Client: The target is the Replication initiator A N-terminal domain-containing protein from Streptococcus: MTYIFEDNCYYIPKILFQDAYYQDLSIDAIVVYTILKDKQKEVTSKGWIDSEGNIYLAYRLSEMQKMFGVGKKKMINILRMLEEHNLIEREREGVFYGYSLPYRMYINEI

The starting nanobody, numbered sequentially, is: DVQLQASGGGSVQAGGSLRLSCVASQNLDSKYMLGWYRQVPGSQRERVALISKRGLYYAGSVEGRFTISRDNAKNSIYLQMNNLKPEDSAVYYCRANRIKSYWGQGTQVTVSS

Modelled complex:
């Protein structure tokens, strides 16, 4: 019986609710951070690892909108809020053959 | 990987001052959250002070007595601790956090009454 740890729960760090530094985070932003942090476990097979060995997420904004069931403006605001609190870091990968590449999104430890 | 070397701990009488230093093995740009934490045996590590791009933050128990600062030229983070109290006794750890957390080895602060 292996059902408990792989599929049952996300674990929200209590510090996100208890620490004054995080008090202005919305509940939506906290949930998004928690889920994105968990997604890091799943993406090593996708080759989303930079030259220094750091795991990043390369979801497009539309993919995240679908993942969280939110509109574009709300998704942008959530990501801005997380970035302002140093919970994520985003960088653009640049342009390849005339096409913009997706942003790399790093999920910082708390 | 960033390596952090903490120093400046010691024994001091209540009301005294100490300055903790933490030297990083590389430059720490504004993307790093920099902090000092403290821990007594049997307790969780407590954040004492933080430098972030949003500003400086302090635990309520040390506000007005402790000052966190940085010197980019020396790759260093400091904690000036004034008006020390016996309850400030702990091992103090510096932290640099970007993507991963990097911790100093700790420096003991002991405040006697």
């Amino acid at each position: 019986m292996t059902y408990i740890f792989e599929d049952n729960c996300y674990y929200i760090p209590k510090i996100l609710f208890q620490d004054a530094y995080y008090q202005d985070l919305s509940i939506d932003a906290i949930v998004v951070y928690t889920i994105l942090k968990d997604k890091q476990k799943e993406v090593t097979s996708k080759g989303w690892i930079d030259s220094e060995g750091n795991i990043y997420l390369a979801y497009r904004l539309s993919e995240m909108q679908k993942m969280f069931g939110v509109g574009k403006k709300k998704m942008i605001n959530i990501l801005r809020m997380l970035e302002e609190h140093n919970l994520i870091e985003r960088e653009r990968e640049g342009v390849f053959y005339g096409y913009s590449l997706p942003y790399r999104m790093y999920i910082n430890e708390i | 990987d960033v390596q952090l070397q903490a120093s400046g701990g010691g024994s001091v009488q209540a009301g005294g001052s100490l300055r903790l230093s933490c030297v990083a093995s590389q430059n720490l740009d504004s993307k790093y959250m920099l902090g000092w934490y403290r821990q007594v045996p049997g307790s969780q590590r407590e954040r004492v002070a933080l430098i972030s791009k949003r500003g400086l933050y302090y635990a309520g128990s040390v506000e007005g007595r402790f000052t966190i600062s940085r010197d980019n030229a020396k790759n260093s983070i400091y904690l000036q601790m004034n008006n020390l109290k016996p309850e400030d006794s702990a091992v103090y750890y510096c932290r640099a956090n970007r993507i991963k957390s990097y911790w100093g080895q700790g420096t003991q602060v002991t405040v006697s009454s």

Consultant: Every structure and effect on binding here is a computed prediction, not a measurement.

Client: What does Y57->F + R98->P + S101->N do to the binder?

Consultant: Y57 rests on target Y21, R98 forms a salt bridge with target E89, and S101 hydrogen-bonds to target E109. Predicted affinity falls sharply, and no reliable pose emerges. Proline removes a charge pair and may distort CDR3, but the three changes cannot be separated.

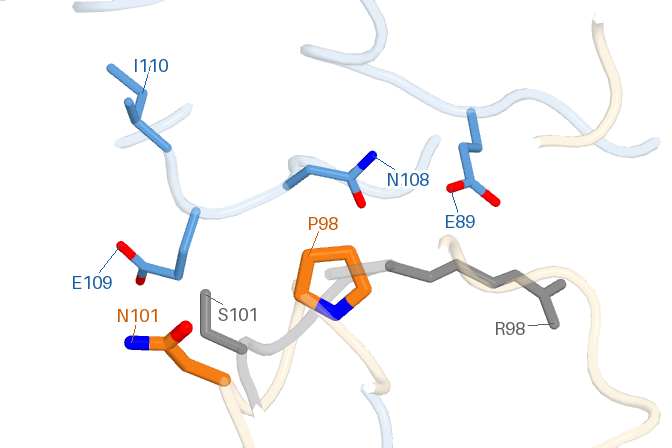
R98->P and S101->N near target E89, N108, E109 and I110, with old side chains gray, new ones orange and target residues blue. Only one of the repeated predictions is pictured each time, with dashes for its possible hydrogen bonds; the description keeps to bonds found in a majority of the models.

Client: What about N97->D?

Consultant: N97, in CDR3, hydrogen-bonds to the backbone of target E109. The change is predicted to diminish binding. D97 loses that bond and only grazes target N86. Aspartate lacks the amide's hydrogen-bond donor, and its charge probably suits this acidic neighborhood poorly.

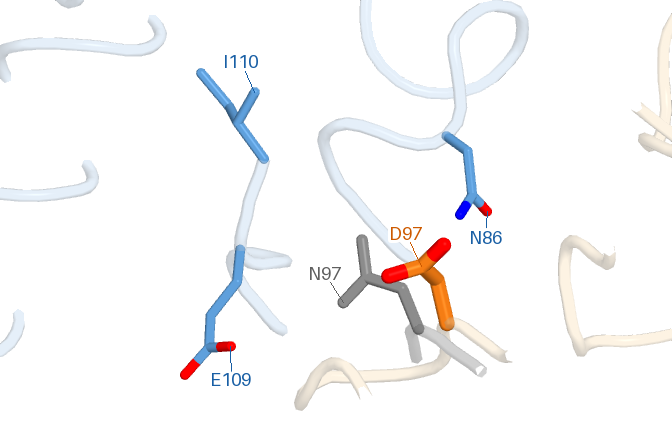
N97->D beside target N86, E109 and I110.

Client: And R95->F?

Consultant: R95, also in CDR3, hydrogen-bonds to the backbone of target I110. Predicted affinity falls. F95 finds no lasting partner, and new polar contacts elsewhere apparently cannot make up for a bond that phenylalanine's ring cannot form.

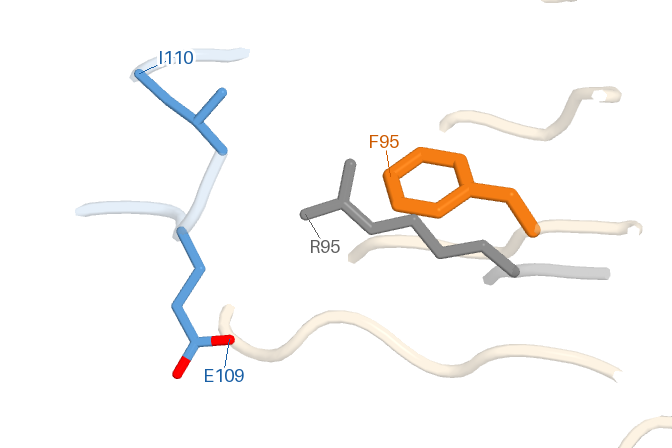
R95->F beside target E109 and I110.

Client: How does N97->L fare?

Consultant: This replaces the amide bonded to the backbone of target E109. Predicted affinity rises, making this mutant the reference for further changes. L97 lies against E109, while binder S52 gains a hydrogen bond to target Y21 and binder K53 rearranges its bonds around target E83 and N86. Uncharged packing, or those adjustments in CDR2, may explain the gain.

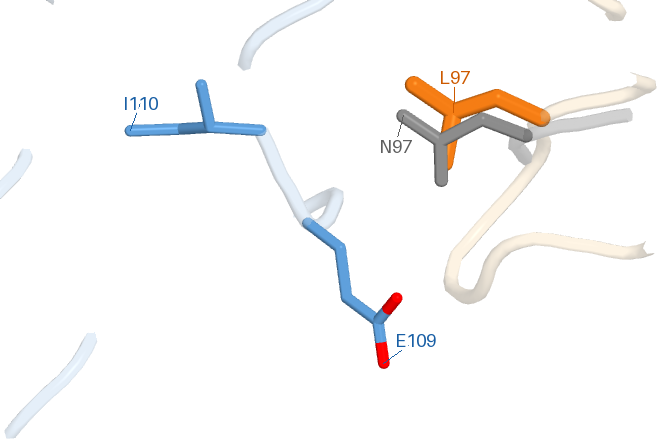
N97->L beside target E109 and I110.

Client: What happens with Y57->N?

Consultant: Y57, in CDR2, leans on target Y21. The change is predicted to boost binding and joins L97 in the reference. N57 still touches Y21, and binder framework residue R47 now packs against target D19. A smaller side chain may let this edge settle, though the contacts do not clearly explain the gain.

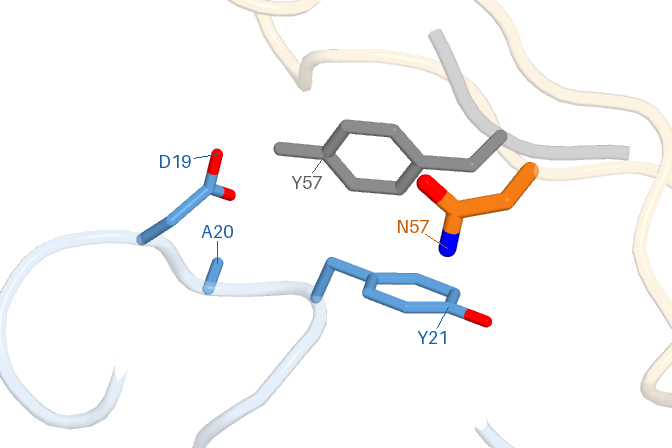
Y57->N beside target D19, A20 and Y21.

Client: What about K53->R + N57->H + I99->P?

Consultant: K53, in CDR2, lies against target E83, E84 and N86, and N57 against target Y21. I99, in CDR3, contacts target N54 and Y106, with backbone bonds to target N108 and E109. Predicted affinity falls steeply. The pose shifts: R53 reaches target E89 and R90, H57 stays on Y21, and P99 loses the N108 bond. Proline's missing backbone hydrogen and arginine's new partners could both contribute.

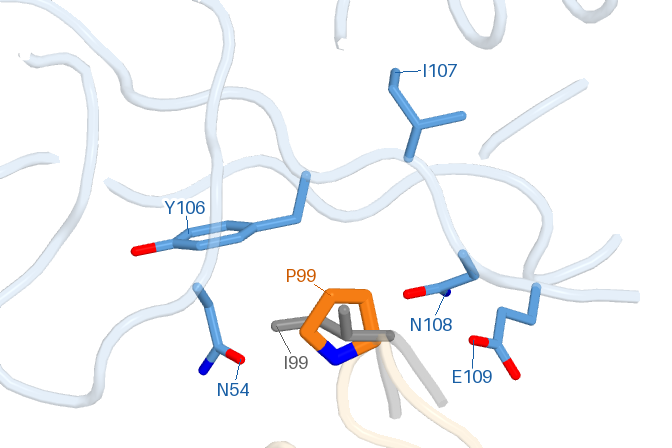
I99->P among target N54, Y106, N108 and E109.

Client: And K31->L + L50->T + K53->A?

Consultant: K31, in CDR1, forms salt bridges with target E89 and E91. In CDR2, L50 touches target Y21, and K53 touches target E83, E84 and N86. This mutant is predicted to diminish binding greatly. L31 merely brushes E89, while T50 and A53 hold no stable contacts. Weakening three patches together is the likely cost.

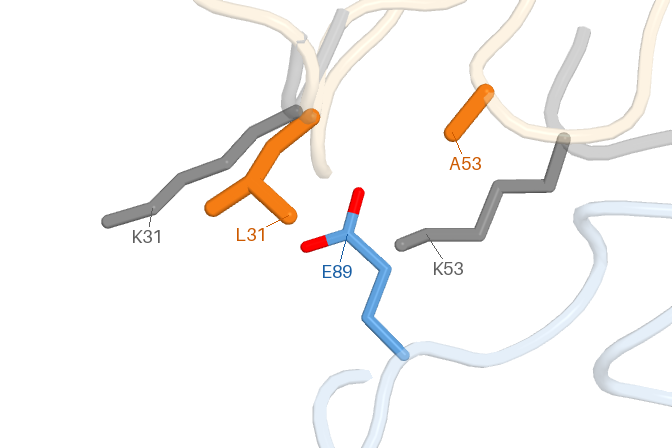
K53->A and K31->L with target E89, the old binder overlaid on the new pose.

Client: What does K53->H do?

Consultant: K53 lies along target E83, E84 and N86, its backbone bonded to N86. Predicted affinity is essentially unchanged, so the reference keeps lysine. H53 preserves those contacts and adds a hydrogen bond to target E89, but binder R98 loses its salt bridge there. The two effects may cancel.

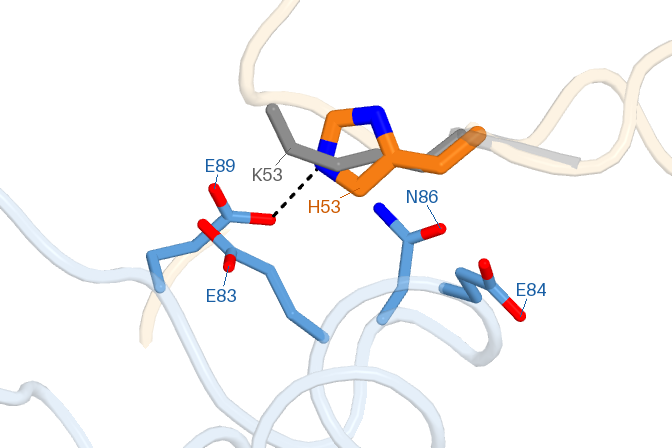
K53->H among target E83, E84, N86 and E89.

Client: And K53->T?

Consultant: The same lysine contacts with target E83, E84 and N86 are involved. Predicted affinity falls. T53 makes no persistent contact, and binder S52 and R54 lose their hydrogen bonds to target Y21. Threonine is probably too short to span a gap that lysine and histidine both cross.

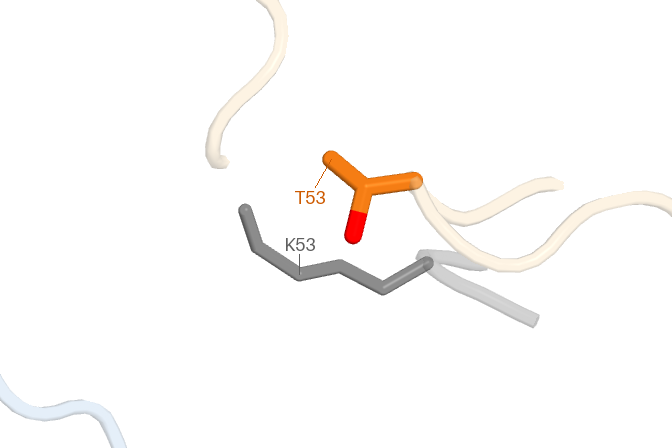
K53->T, with the old binder overlaid on the new pose.

Client: How about L50->R + K53->S + R95->F?

Consultant: L50 meets target Y21, K53 the target patch around E84, and R95 the backbone of target I110. Predicted affinity falls far below the reference, with no dependable pose to inspect. R95->F is already unfavorable alone in the starting design, and serine may share threonine's short reach. The part played by R50 is unknown.

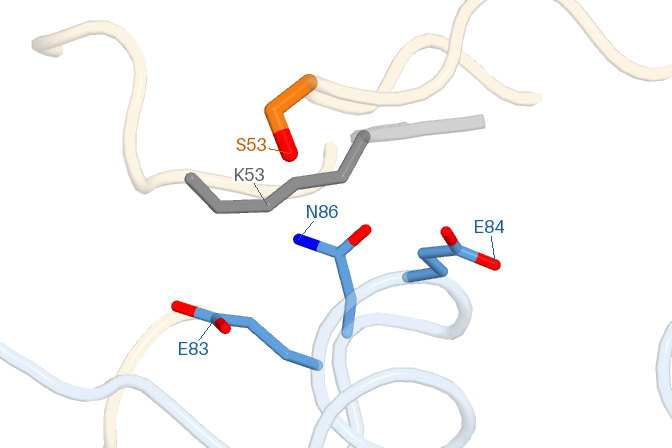
K53->S overlaid on the earlier design's pose, near target E83, E84 and N86.

Client: What happens with I99->A?

Consultant: I99 sits against target N54 and Y106, its backbone bonded to target N108 and E109. This single change is predicted to diminish binding severely. A99 still touches N54 and Y106, but the E109 bond disappears, and binder S52 lets go of target Y21. Isoleucine's bulk probably seats CDR3 and thereby steadies the wider interface.

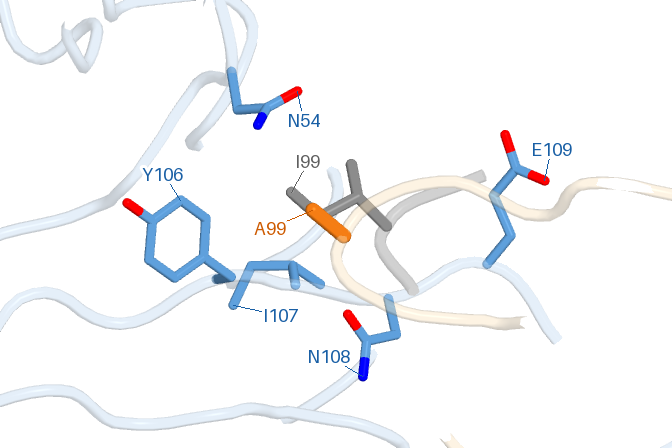
I99->A among target N54, Y106, N108 and E109.

Client: What about S52->I + R95->T + L97->I?

Consultant: S52 hydrogen-bonds to target Y21, R95 bonds to target I110, and L97 rests on target E109. Predicted affinity falls sharply. I52 touches Y21 without the bond, T95 loses contact, and I97 only skims the target. Binder K53 also loses its hold around target E84. Lost hydrogen bonds and awkward branching are plausible causes, though neither is isolated.

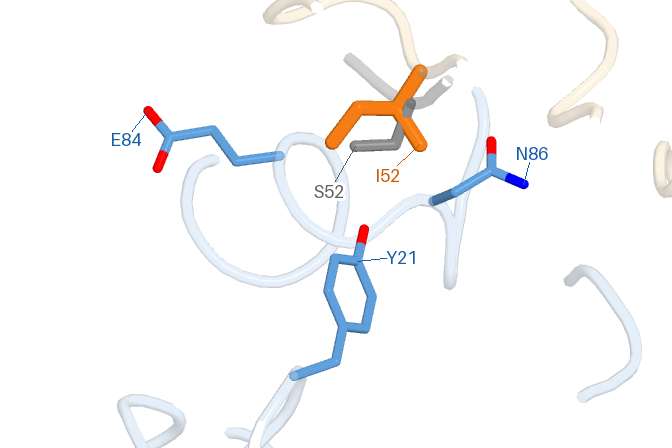
S52->I beside target Y21, E84 and N86.

Client: And L50->P + S52->H + R54->E?

Consultant: All three CDR2 residues contact target Y21. Binder R54 also pairs with target D24 and engages target E84 and H85. The mutant is predicted to diminish binding drastically, and its placement is uncertain. Glutamate probably repels D24 and E84, while proline may disturb the binder's strand and histidine may crowd Y21.

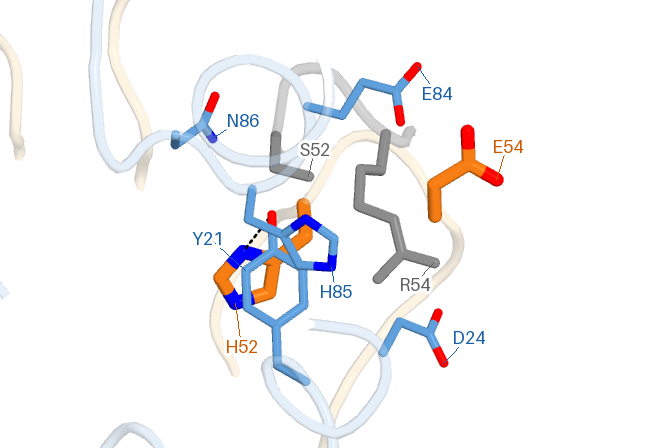
R54->E and S52->H near target Y21, D24, E84, H85 and N86.

Client: How does L50->F fare?

Consultant: L50 presses against target Y21. With phenylalanine, predicted affinity falls. F50 keeps that contact, but binder R47 loses its packing against target D19 and Y21, and binder K53 against target E84. The larger ring may push its neighbors out of place.

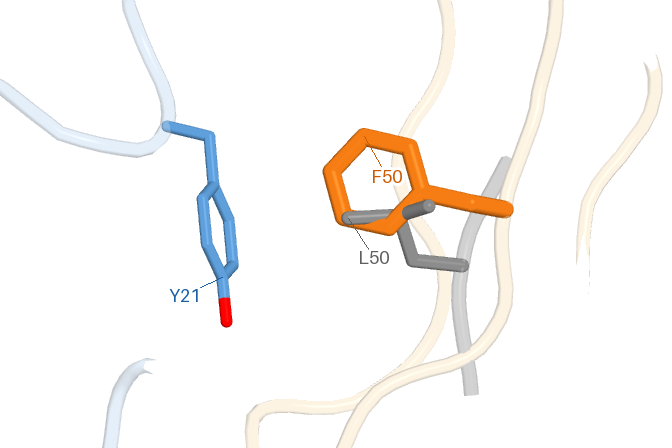
L50->F beside target Y21.

Client: What about S52->V + K53->H + S101->Y?

Consultant: The serines hydrogen-bond to target Y21 and E109 respectively, and K53 contacts target E83, E84 and N86. Predicted affinity falls a long way, leaving no trustworthy pose. Since H53 is tolerated alone, suspicion rests on replacing one or both small polar serines.

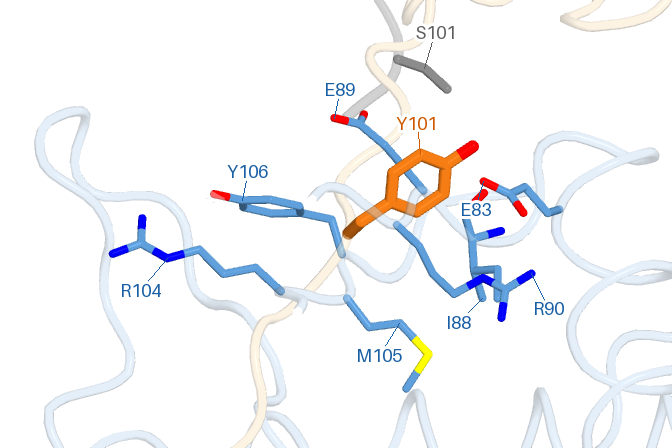
S101->Y overlaid on the earlier design's pose, with target residues including E89, R90, R104 and Y106.

Client: And K53->H + L97->N + R98->Y?

Consultant: K53 touches target E83, E84 and N86, L97 rests on target E109, and R98 pairs with target E89. Predicted affinity rises, and this mutant becomes the reference. H53 adds a hydrogen bond to E89, Y98 lies against E89, and N97 regains its bond to the E109 backbone. H53 alone is neutral and leucine earlier outperforms N97, so Y98 or its pairing with H53 may be responsible, but no mutant isolates that.

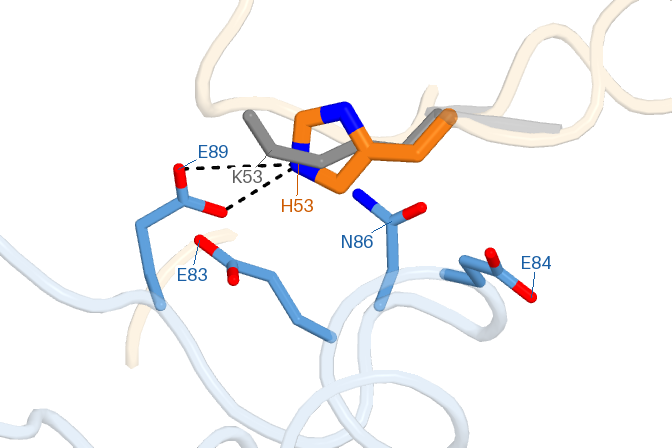
K53->H among target E83, E84, N86 and E89.

Client: Which design is best overall?

Consultant: The one carrying K53->H + Y57->N + R98->Y, with position 97 back to asparagine. Its predicted affinity is far above the start's, and its interface is modelled with confidence. Its sequence is: DVQLQASGGGSVQAGGSLRLSCVASQNLDSKYMLGWYRQVPGSQRERVALISHRGLNYAGSVEGRFTISRDNAKNSIYLQMNNLKPEDSAVYYCRANYIKSYWGQGTQVTVSS

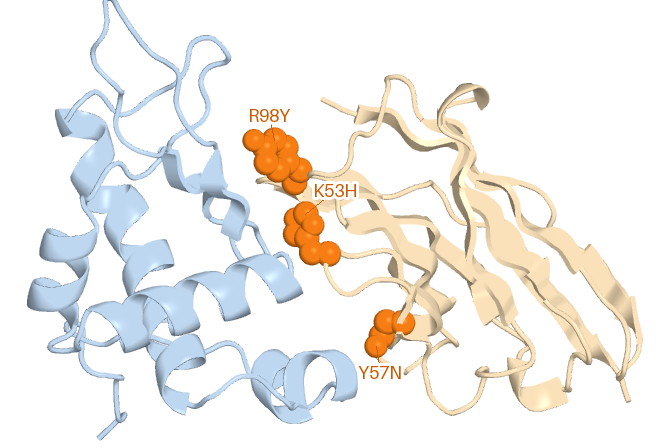
The final complex, with the target pale blue, the binder pale orange and side chains that differ from the start as orange spheres.

Client: What does this target want from a binder?

Consultant: The predictions favor modest side chains around target Y21: leucine at binder position 50, serine at 52 and asparagine at 57. Binder R54 complements target D24 and E84, although it is only changed alongside other residues. Position 53 needs the reach of lysine or histidine, and H53 with Y98 appears to suit target E89.

Along the target's tail, they favor a hydrogen-bond donor at binder 95, uncharged asparagine or leucine at 97, isoleucine's bulk at 99 and probably serine at 101. Single changes argue against F50, T53, F95, D97 and especially A99 in the binder. Combined changes suggest, less firmly, avoiding interface prolines and the loss of positive charge at 31 or 54 opposite this acidic surface.